# Reading mutations in an antibody Fv designed against a HicA toxin

The target is a bacterial addiction module toxin of the HicA family.

Target sequence: MTQLPLLSGREIIKTLARAGYYEVRQRGSHIRLRHKTRRPVTVPNYPTVSRGLLSKILRETEITVAEFADLL

Starting Fv, numbered sequentially along each chain: VH: QVQLVQSGAEVKKPGASVKVSCKASGYDFTKSRMHWVRQAPGQGLEWMGYIWVVDGDINYHQNFKDRVTMTRDTSISTAYMELSRLRSDDTAVYYCARARYIPGRGLQFEPWGQGTTVTVSS VL: DIVMSQSPSSLSASVGDRVTITCKSSQSVYNINFNVNKLAWYQQKPGKSPKLLIYWASSRASGVPDRFSGSGSGTDFTLTISSLQPEDFATYYCQQYLLQYTFGQGTKLEIK

This is the structural model for those sequences.
């Protein structure tokens, strides 16, 4: 069973930083991240981010589940 | 080219501390994790822990967590491992090794530093 | 801690031989959420740092000859060298990198 973890927005942002993303601005609870070569993404800074939203973030960043697991 | 160059050999007395450096070149130091592994004479490899360079998060093996400190200085692309309260069985070659995610290949542990011999003798 | 046990501790073989080294973990190193075995194999020659051979239990690292192969899952893993070459005489280590990363005690492969 391939189930993504329940993580906070801060944990997701930290993990994406390990992949080379960096924060460029914040609008309310939403944090915009950019990468030198990958697509930008927005992460809500919620205490718990749903698995569905994390899955969408991984799709937008083109980070595989296996890559994300290695960055945790 | 991608290189890890470690500090020179050290001789220490029991009870002392040692701080080994590992200078990285040829890649973006912040996009990696640095691991520390030691090898006692005639023995196998023993993982000590790692540090995420970008944020400073550490993960120490339980056998070392009370005596080891791993740090980095991104301004000079250098990782450090400090081991305190040394004993004779800490005599070993200490290696740094880069871990980096490569798409399609997962986490790759390369390169390794040349090793730093630490001798603890009374 | 996940204990990694290698077998044999040493072996003697001739150039051209097929050798098999096994590695058993005290717990599964399979990550079901990401469908990978977090198991690697390394080669180390005297006075040198280790060199990665195999990752994810069965995938060859870049530049590693195809005579090296890895297999297994869960707790039982095998490194096979299909036709030994003179440069293959070394010590081989398995490593789990699921949790608190640990190495097997090593298998020394010597020329007969």
């Amino acid at each position: 069973m391939t189930q993504l973890p329940l993580l906070s927005g801060r944990e997701i942002i930290k993990t994406l930083a390990r992949a080379g993303y960096y924060e460029v601005r914040q609008r309310g609870s939403h944090i915009r991240l950019r990468h030198k070569t990958r697509r930008p993404v927005t992460v809500p800074n919620y205490p718990t981010v749903s698995r569905g939203l994390l899955s969408k973030i991984l799709r937008e960043t083109e980070i595989t589940v296996a890559e994300f697991a290695d960055l945790l | 080219q991608v290189q890890l160059v470690q500090s020179g050999a050290e001789v220490k007395k029991p009870g002392a501390s040692v701080k080994v450096s590992c200078k990285a070149s040829g890649y973006d130091f912040t996009k990696s994790r640095m691991h520390w592994v030691r090898q006692a004479p005639g023995q196998g490899l023993e993982w000590m822990g790692y540090i995420w360079v970008v944020d400073g998060d550490i993960n120490y093996h339980q056998n070392f967590k009370d005596r080891v400190t791993m740090t980095r200085d991104t301004s000079i692309s250098t990782a450090y491992m400090e081991l305190s309260r040394l004993r004779s069985d800490d005599t070993a070659v200490y290696y740094c090794a880069r871990a980096r995610y490569i798409p399609g290949r997962g986490l790759q542990f390369e390169p390794w530093g040349q090793g730093t011999t630490v001798t603890v003798s009374s | 801690d996940i204990v990694m046990s290698q077998s044999p501790s040493s072996l003697s073989a001739s150039v051209g031989d097929r050798v098999t080294i096994t590695c058993k973990s005290s717990q599964s190193v399979y990550n079901i959420n990401f469908n990978v075995n977090k198991l690697a194999w390394y080669q180390q020659k005297p006075g040198k740092s280790p060199k990665l051979l195999i990752y994810w239990a069965s995938s060859r690292a870049s530049g590693v000859p195809d005579r090296f192969s890895g297999s297994g899952s869960g707790t039982d893993f095998t490194l096979t060298i299909s036709s030994l070459q003179p440069e293959d005489f070394a010590t081989y280590y398995c490593q789990q990198y699921l949790l608190q990363y640990t190495f097997g005690q090593g298998t020394k492969l010597e020329i007969k």

None of these antibodies has been made or assayed, so every structure and outcome here is a prediction.

## Heavy-chain W52->N

What happens when heavy-chain W52, in CDR-H2, becomes asparagine?

The variant scores below the starting design, which remains the current lead. W52 rests against the target's helical residues R18 and L71. The variant cannot be placed reliably on the target, but a small polar amide probably cannot replace a broad ring lying against arginine and leucine.

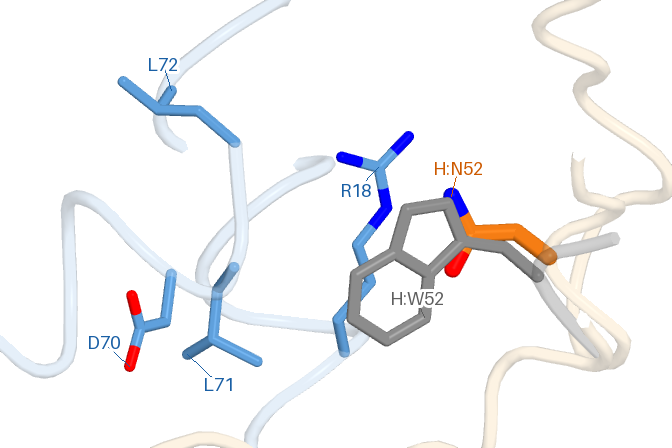
Heavy-chain W52->N, with the old side chain gray, the new one orange, and target R18, D70, L71 and L72 blue. The close-ups each come from a single predicted structure, whose polar contacts are dashed; the discussion ignores those that don't recur across predictions.

## Light-chain N33->L + K38->D

How does CDR-L1 respond to light-chain N33->L + K38->D?

Predicted affinity decreases, and neither mutation is kept. N33 only grazes target T2, Q3 and V65, while K38 forms a salt bridge with target D70. The new contacts are uncertain. An aspartate facing D70 could turn attraction into repulsion, although the mutations' effects cannot be separated.

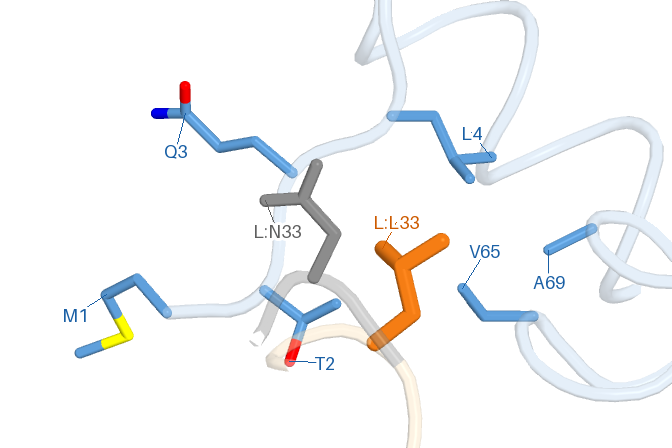
Light-chain N33->L with target T2, Q3, L4 and V65.

## Light-chain N33->R

What does light-chain N33->R do on its own?

The modelled interaction gets stronger, and this variant becomes the current lead. Where asparagine merely brushed the target, arginine lies against P5 in the target's N-terminal loop. Light-chain W56 also gains contact with target D70. Arginine's reach may matter more than its charge, since no salt bridge appears.

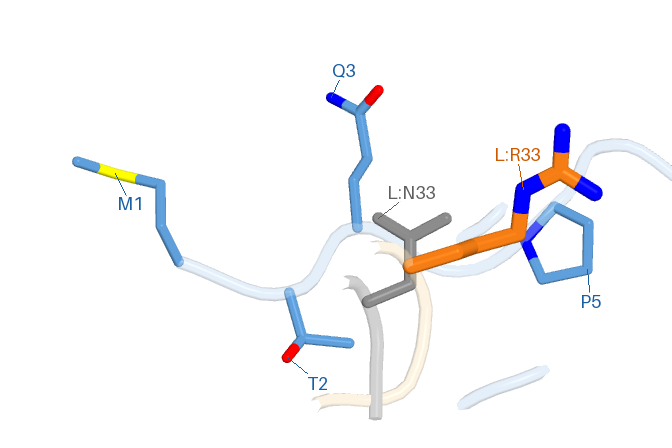
Light-chain N33->R beside target M1, T2, Q3 and P5.

## Heavy-chain L107->R + light-chain F34->Y

What follows from pairing heavy-chain L107->R in CDR-H3 with light-chain F34->Y in CDR-L1?

The pair is expected to hurt and is dropped. L107 touches target D70 and L71, and its backbone hydrogen-bonds to D70. F34 sits on a nonpolar patch formed by target P5, V65, F68, A69 and L72. No dependable arrangement emerges for the variant. Both mutations add polarity to hydrophobic contacts, so either could be responsible.

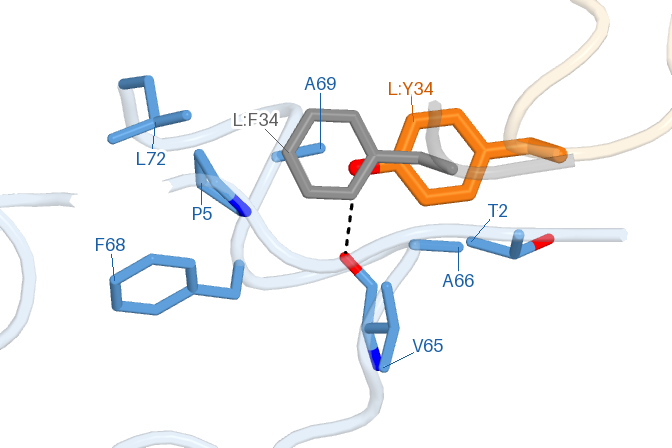
Light-chain F34->Y among target P5, V65, F68, A69 and L72.

## Light-chain F34->L

How does the design fare with light-chain F34->L, which keeps the position nonpolar?

The predicted loss is large, so F34 stays. Its ring covers the patch where target P5 meets V65, F68, A69 and L72, whereas the leucine variant has no trustworthy binding geometry. This single mutation suggests that hydrophobicity is not enough, and that the patch needs a broad, flat partner.

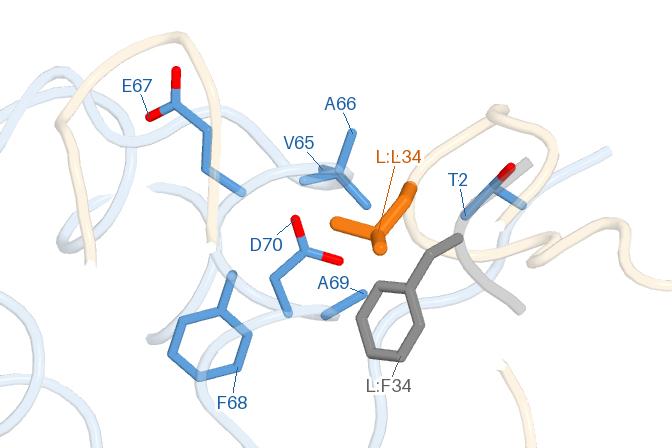
Light-chain F34->L, overlaid on the earlier design's pose, with target V65, F68 and A69.

## Heavy-chain L107->D + light-chain R33->F

What comes of heavy-chain L107->D + light-chain R33->F?

The variant scores far below the current lead and is discarded. L107 lies against target D70 and L71, and light-chain R33 against target P5, but where their replacements sit is unresolved. An aspartate near target D70 would plausibly be repelled, though the phenylalanine may share the blame.

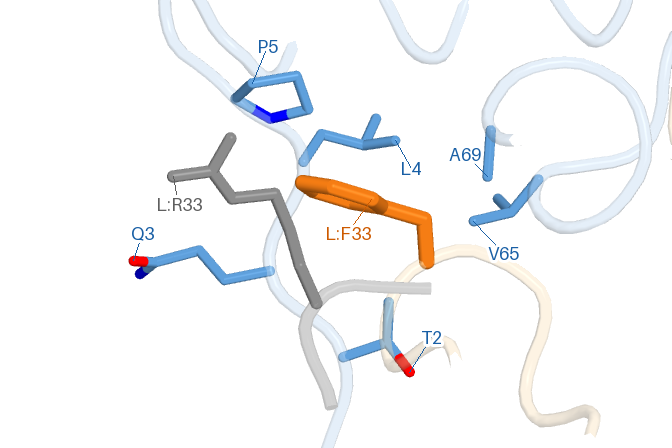
Light-chain R33->F, superimposed on the earlier design's pose, with target T2, Q3, L4 and P5.

## Heavy-chain W52->Q + light-chain R33->M

What is the effect of heavy-chain W52->Q + light-chain R33->M?

Predicted affinity decreases sharply, and the current lead stands. The mutations remove the ring that meets target R18 and L71 and the arginine that meets target P5, and the resulting complex is too uncertain to read. The outcome echoes heavy-chain W52->N, another swap of ring for amide, but methionine's share is unknown.

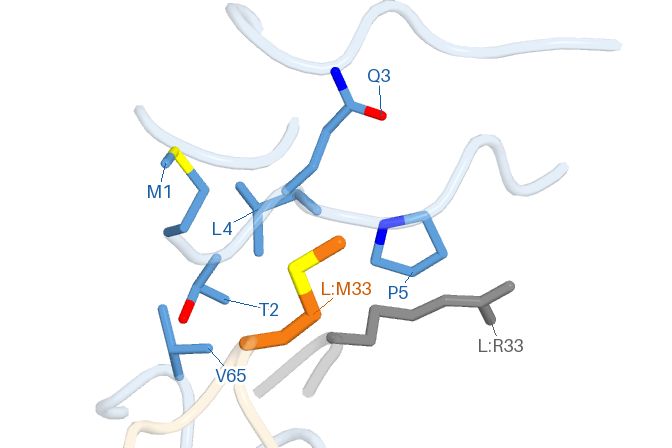
Light-chain R33->M, placed on the earlier design's pose, with target T2, Q3, L4 and P5.

## Heavy-chain K31->Q

What changes with heavy-chain K31->Q in CDR-H1?

There is a predicted gain, and Q31 joins the current lead. Lysine hardly reaches the target's loop residue G20, whereas glutamine hydrogen-bonds to its backbone. Glycine offers no side chain to grip, so an amide that can pair with the main chain seems well suited here.

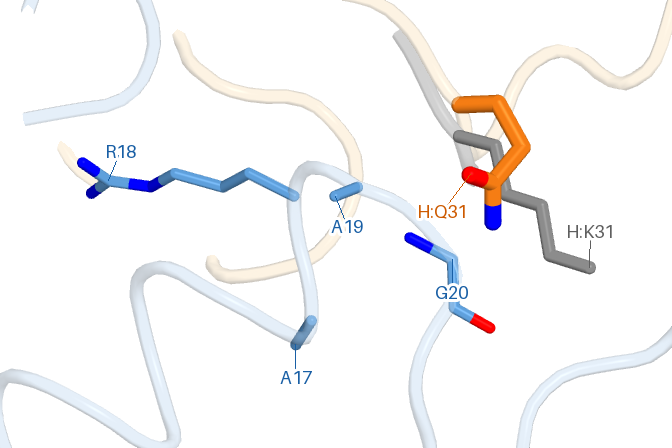
Heavy-chain K31->Q near target A17, R18, A19 and G20.

## Heavy-chain D57->A

How does trimming CDR-H2 with heavy-chain D57->A affect the design?

The modelled interaction gets weaker, so D57 is retained. Aspartate forms salt bridges with target K14 and R18, while alanine only skims R18. A backbone hydrogen bond appears between light-chain R33 and target Q3, but apparently does not make up for the lost charge pairing.

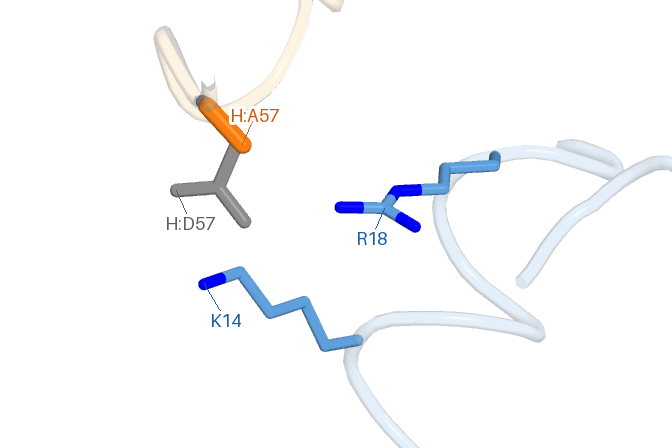
Heavy-chain D57->A with target K14 and R18.

## Light-chain R33->N + Q100->S

Where does light-chain R33->N + Q100->S land, restoring the original asparagine while altering CDR-L3?

It scores below the current lead and is set aside. R33 contacts target P5 and makes a backbone hydrogen bond to target T2. Asparagine bonds to T2 but misses P5, and heavy-chain P103 also loses contact with target R38. Neither Q100 nor its replacement steadily touches the target. The reversion is the likelier cause, given the earlier result for N33->R alone.

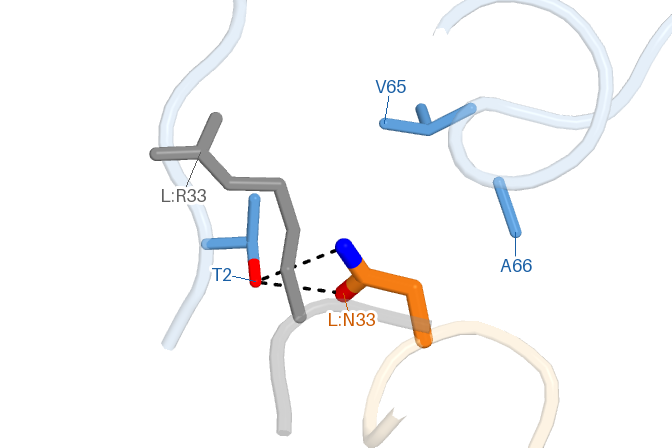
Light-chain R33->N, with the old binder overlaid on the new pose, near target T2, V65 and A66.

## Heavy-chain R105->K

What does exchanging basic residues through heavy-chain R105->K do in CDR-H3?

Predicted affinity is essentially unchanged, and R105 stays. Both residues hydrogen-bond to target E67 through their own backbone, which probably explains why the side-chain swap matters so little.

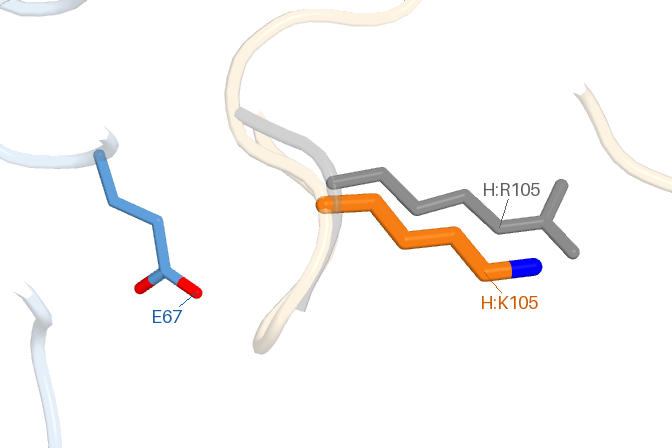
Heavy-chain R105->K beside target E67.

## Heavy-chain V54->I

What results from adding one carbon to CDR-H2 with heavy-chain V54->I?

Predicted affinity increases, and I54 is carried forward. Valine leans on target R18, while isoleucine meets the neighbouring A17 on the same helix. The longer branch may fit better against alanine's small nonpolar surface.

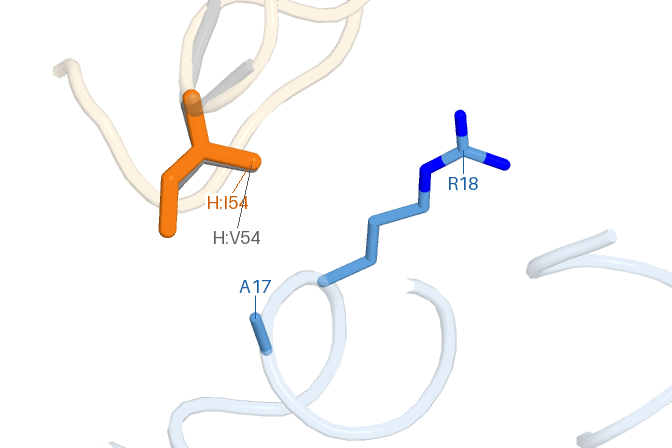
Heavy-chain V54->I with target A17 and R18.

## Light-chain R33->Y

How does an aromatic ring do when light-chain R33->Y is the only mutation?

It is expected to hurt, so the arginine remains. In the current lead, light-chain R33 lies along target L4 and P5 and shares a backbone hydrogen bond with target Q3. Tyrosine simply rests on Q3, and light-chain F34 loses contact with target F68. A rigid ring may follow this loop less well than a long, flexible chain.

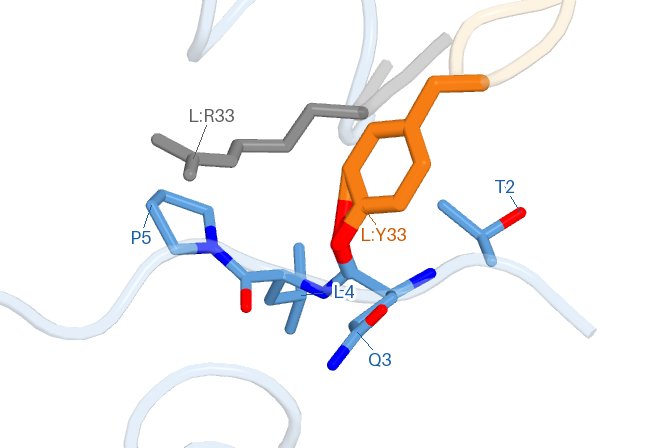
Light-chain R33->Y alongside target T2, Q3, L4 and P5.

## Heavy-chain Y101->L + G104->S

What happens when CDR-H3 takes heavy-chain Y101->L + G104->S?

The result is a predicted loss, and the pair is not adopted. Leucine preserves tyrosine's contacts with target A19, E67 and L71 but lacks its hydrogen bond to E67. Serine keeps glycine's backbone bond to E67.

Elsewhere, heavy-chain I54 gains contact with target R18, but heavy-chain P103 leaves target R38, heavy-chain R105 loses its bond to target E67, and light-chain R33 leaves target L4. This pattern suggests a shift in CDR-H3, which either mutation could cause.

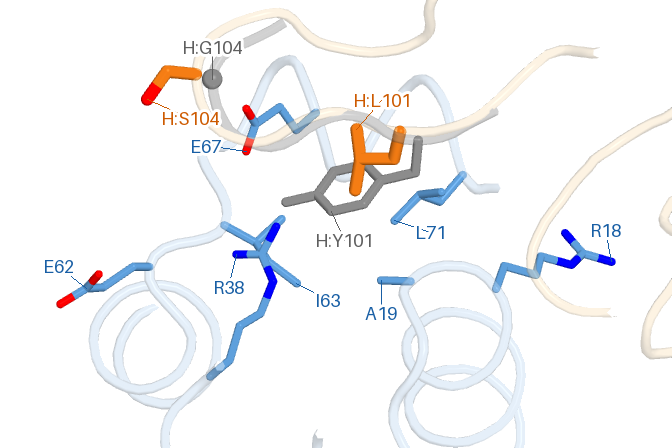
Heavy-chain Y101->L + G104->S with target A19, R38, E67 and L71.

## Heavy-chain G56->L + Y101->I

What about heavy-chain G56->L + Y101->I, spanning CDR-H2 and CDR-H3?

This variant scores above the current lead and replaces it. Position 56 makes no lasting target contact before or after. Isoleucine at 101 gives up tyrosine's contact with target A19 and its hydrogen bond to target E67, settling against E67, D70 and L71.

Nearby, heavy-chain P103 gains contact with target I63, and the backbones of heavy-chain G104 and G106 gain hydrogen bonds to target E62 and E67, respectively. Heavy-chain L107 lets go of target D70, and light-chain R33 of target L4. A better-seated CDR-H3 may explain the outcome, but L56 could act indirectly, so neither mutation earns sole credit.

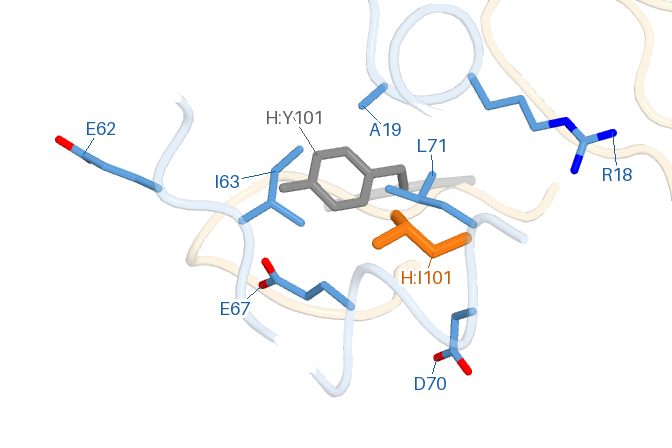
Heavy-chain Y101->I with target A19, E62, I63, E67, D70 and L71.

## Heavy-chain R105->K alongside L56 and I101

How does heavy-chain R105->K fare now that the surrounding contacts have changed?

It scores about level with the current lead, which keeps R105. The backbone bond to target E67 persists, and light-chain F34 picks up contact with target L4 without an evident benefit. Again, the main chain appears to do this position's work.

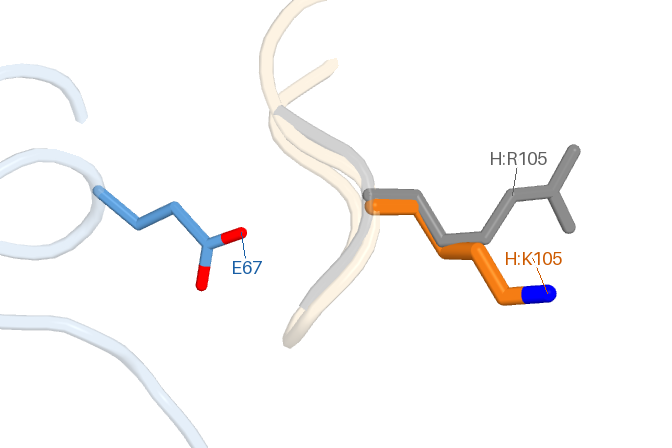
Heavy-chain R105->K next to target E67.

## What this target wants from a binder

The best design combines heavy-chain K31->Q + V54->I + G56->L + Y101->I with light-chain N33->R. It scores far above the starting design, and its interface is modelled with confidence.

Final Fv: VH: QVQLVQSGAEVKKPGASVKVSCKASGYDFTQSRMHWVRQAPGQGLEWMGYIWVIDLDINYHQNFKDRVTMTRDTSISTAYMELSRLRSDDTAVYYCARARIIPGRGLQFEPWGQGTTVTVSS VL: DIVMSQSPSSLSASVGDRVTITCKSSQSVYNIRFNVNKLAWYQQKPGKSPKLLIYWASSRASGVPDRFSGSGSGTDFTLTISSLQPEDFATYYCQQYLLQYTFGQGTKLEIK

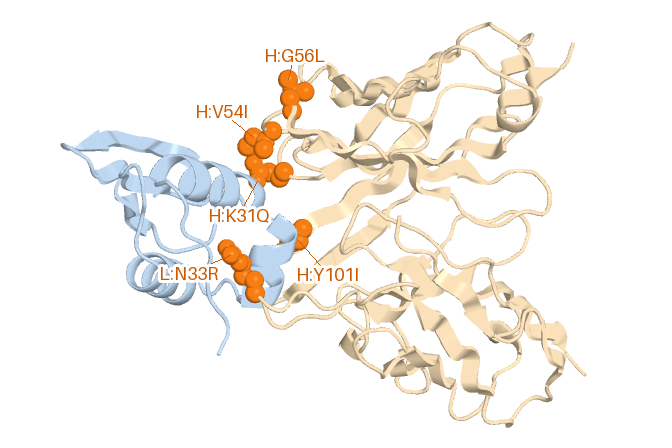
The whole final complex, with the target pale blue, the binder pale orange, and side chains that differ from the start as orange spheres.

The predictions favor aromatic anchors: phenylalanine at light-chain 34 over target P5, V65, A69 and L72, and tryptophan at heavy-chain 52 against target R18 and L71. They also favor complementary charges, most clearly heavy-chain D57 facing target K14 and R18, with heavy-chain D55 beside it. Target D70 is held by a salt bridge from light-chain K38 and hydrogen bonds from light-chain W56 and heavy-chain R33, although no variant isolates these residues.

Around those anchors, the models prefer arginine at light-chain 33 along the target's N-terminal loop, glutamine at heavy-chain 31 for the backbone of target G20, and isoleucine at heavy-chain 54 against target A17. Heavy-chain I101, favored in combination with L56, lies on the helix bearing target E67, while the backbone of heavy-chain 104 to 106 bonds to that glutamate. Arginine and lysine serve about equally at 105.

The predictions argue against shrinking the aromatic anchors, removing the charge of heavy-chain D57, or placing a ring at light-chain 33. Less directly, the paired mutations caution against an acid at light-chain 38, a charge at heavy-chain 107, and a hydroxyl on the ring of light-chain F34.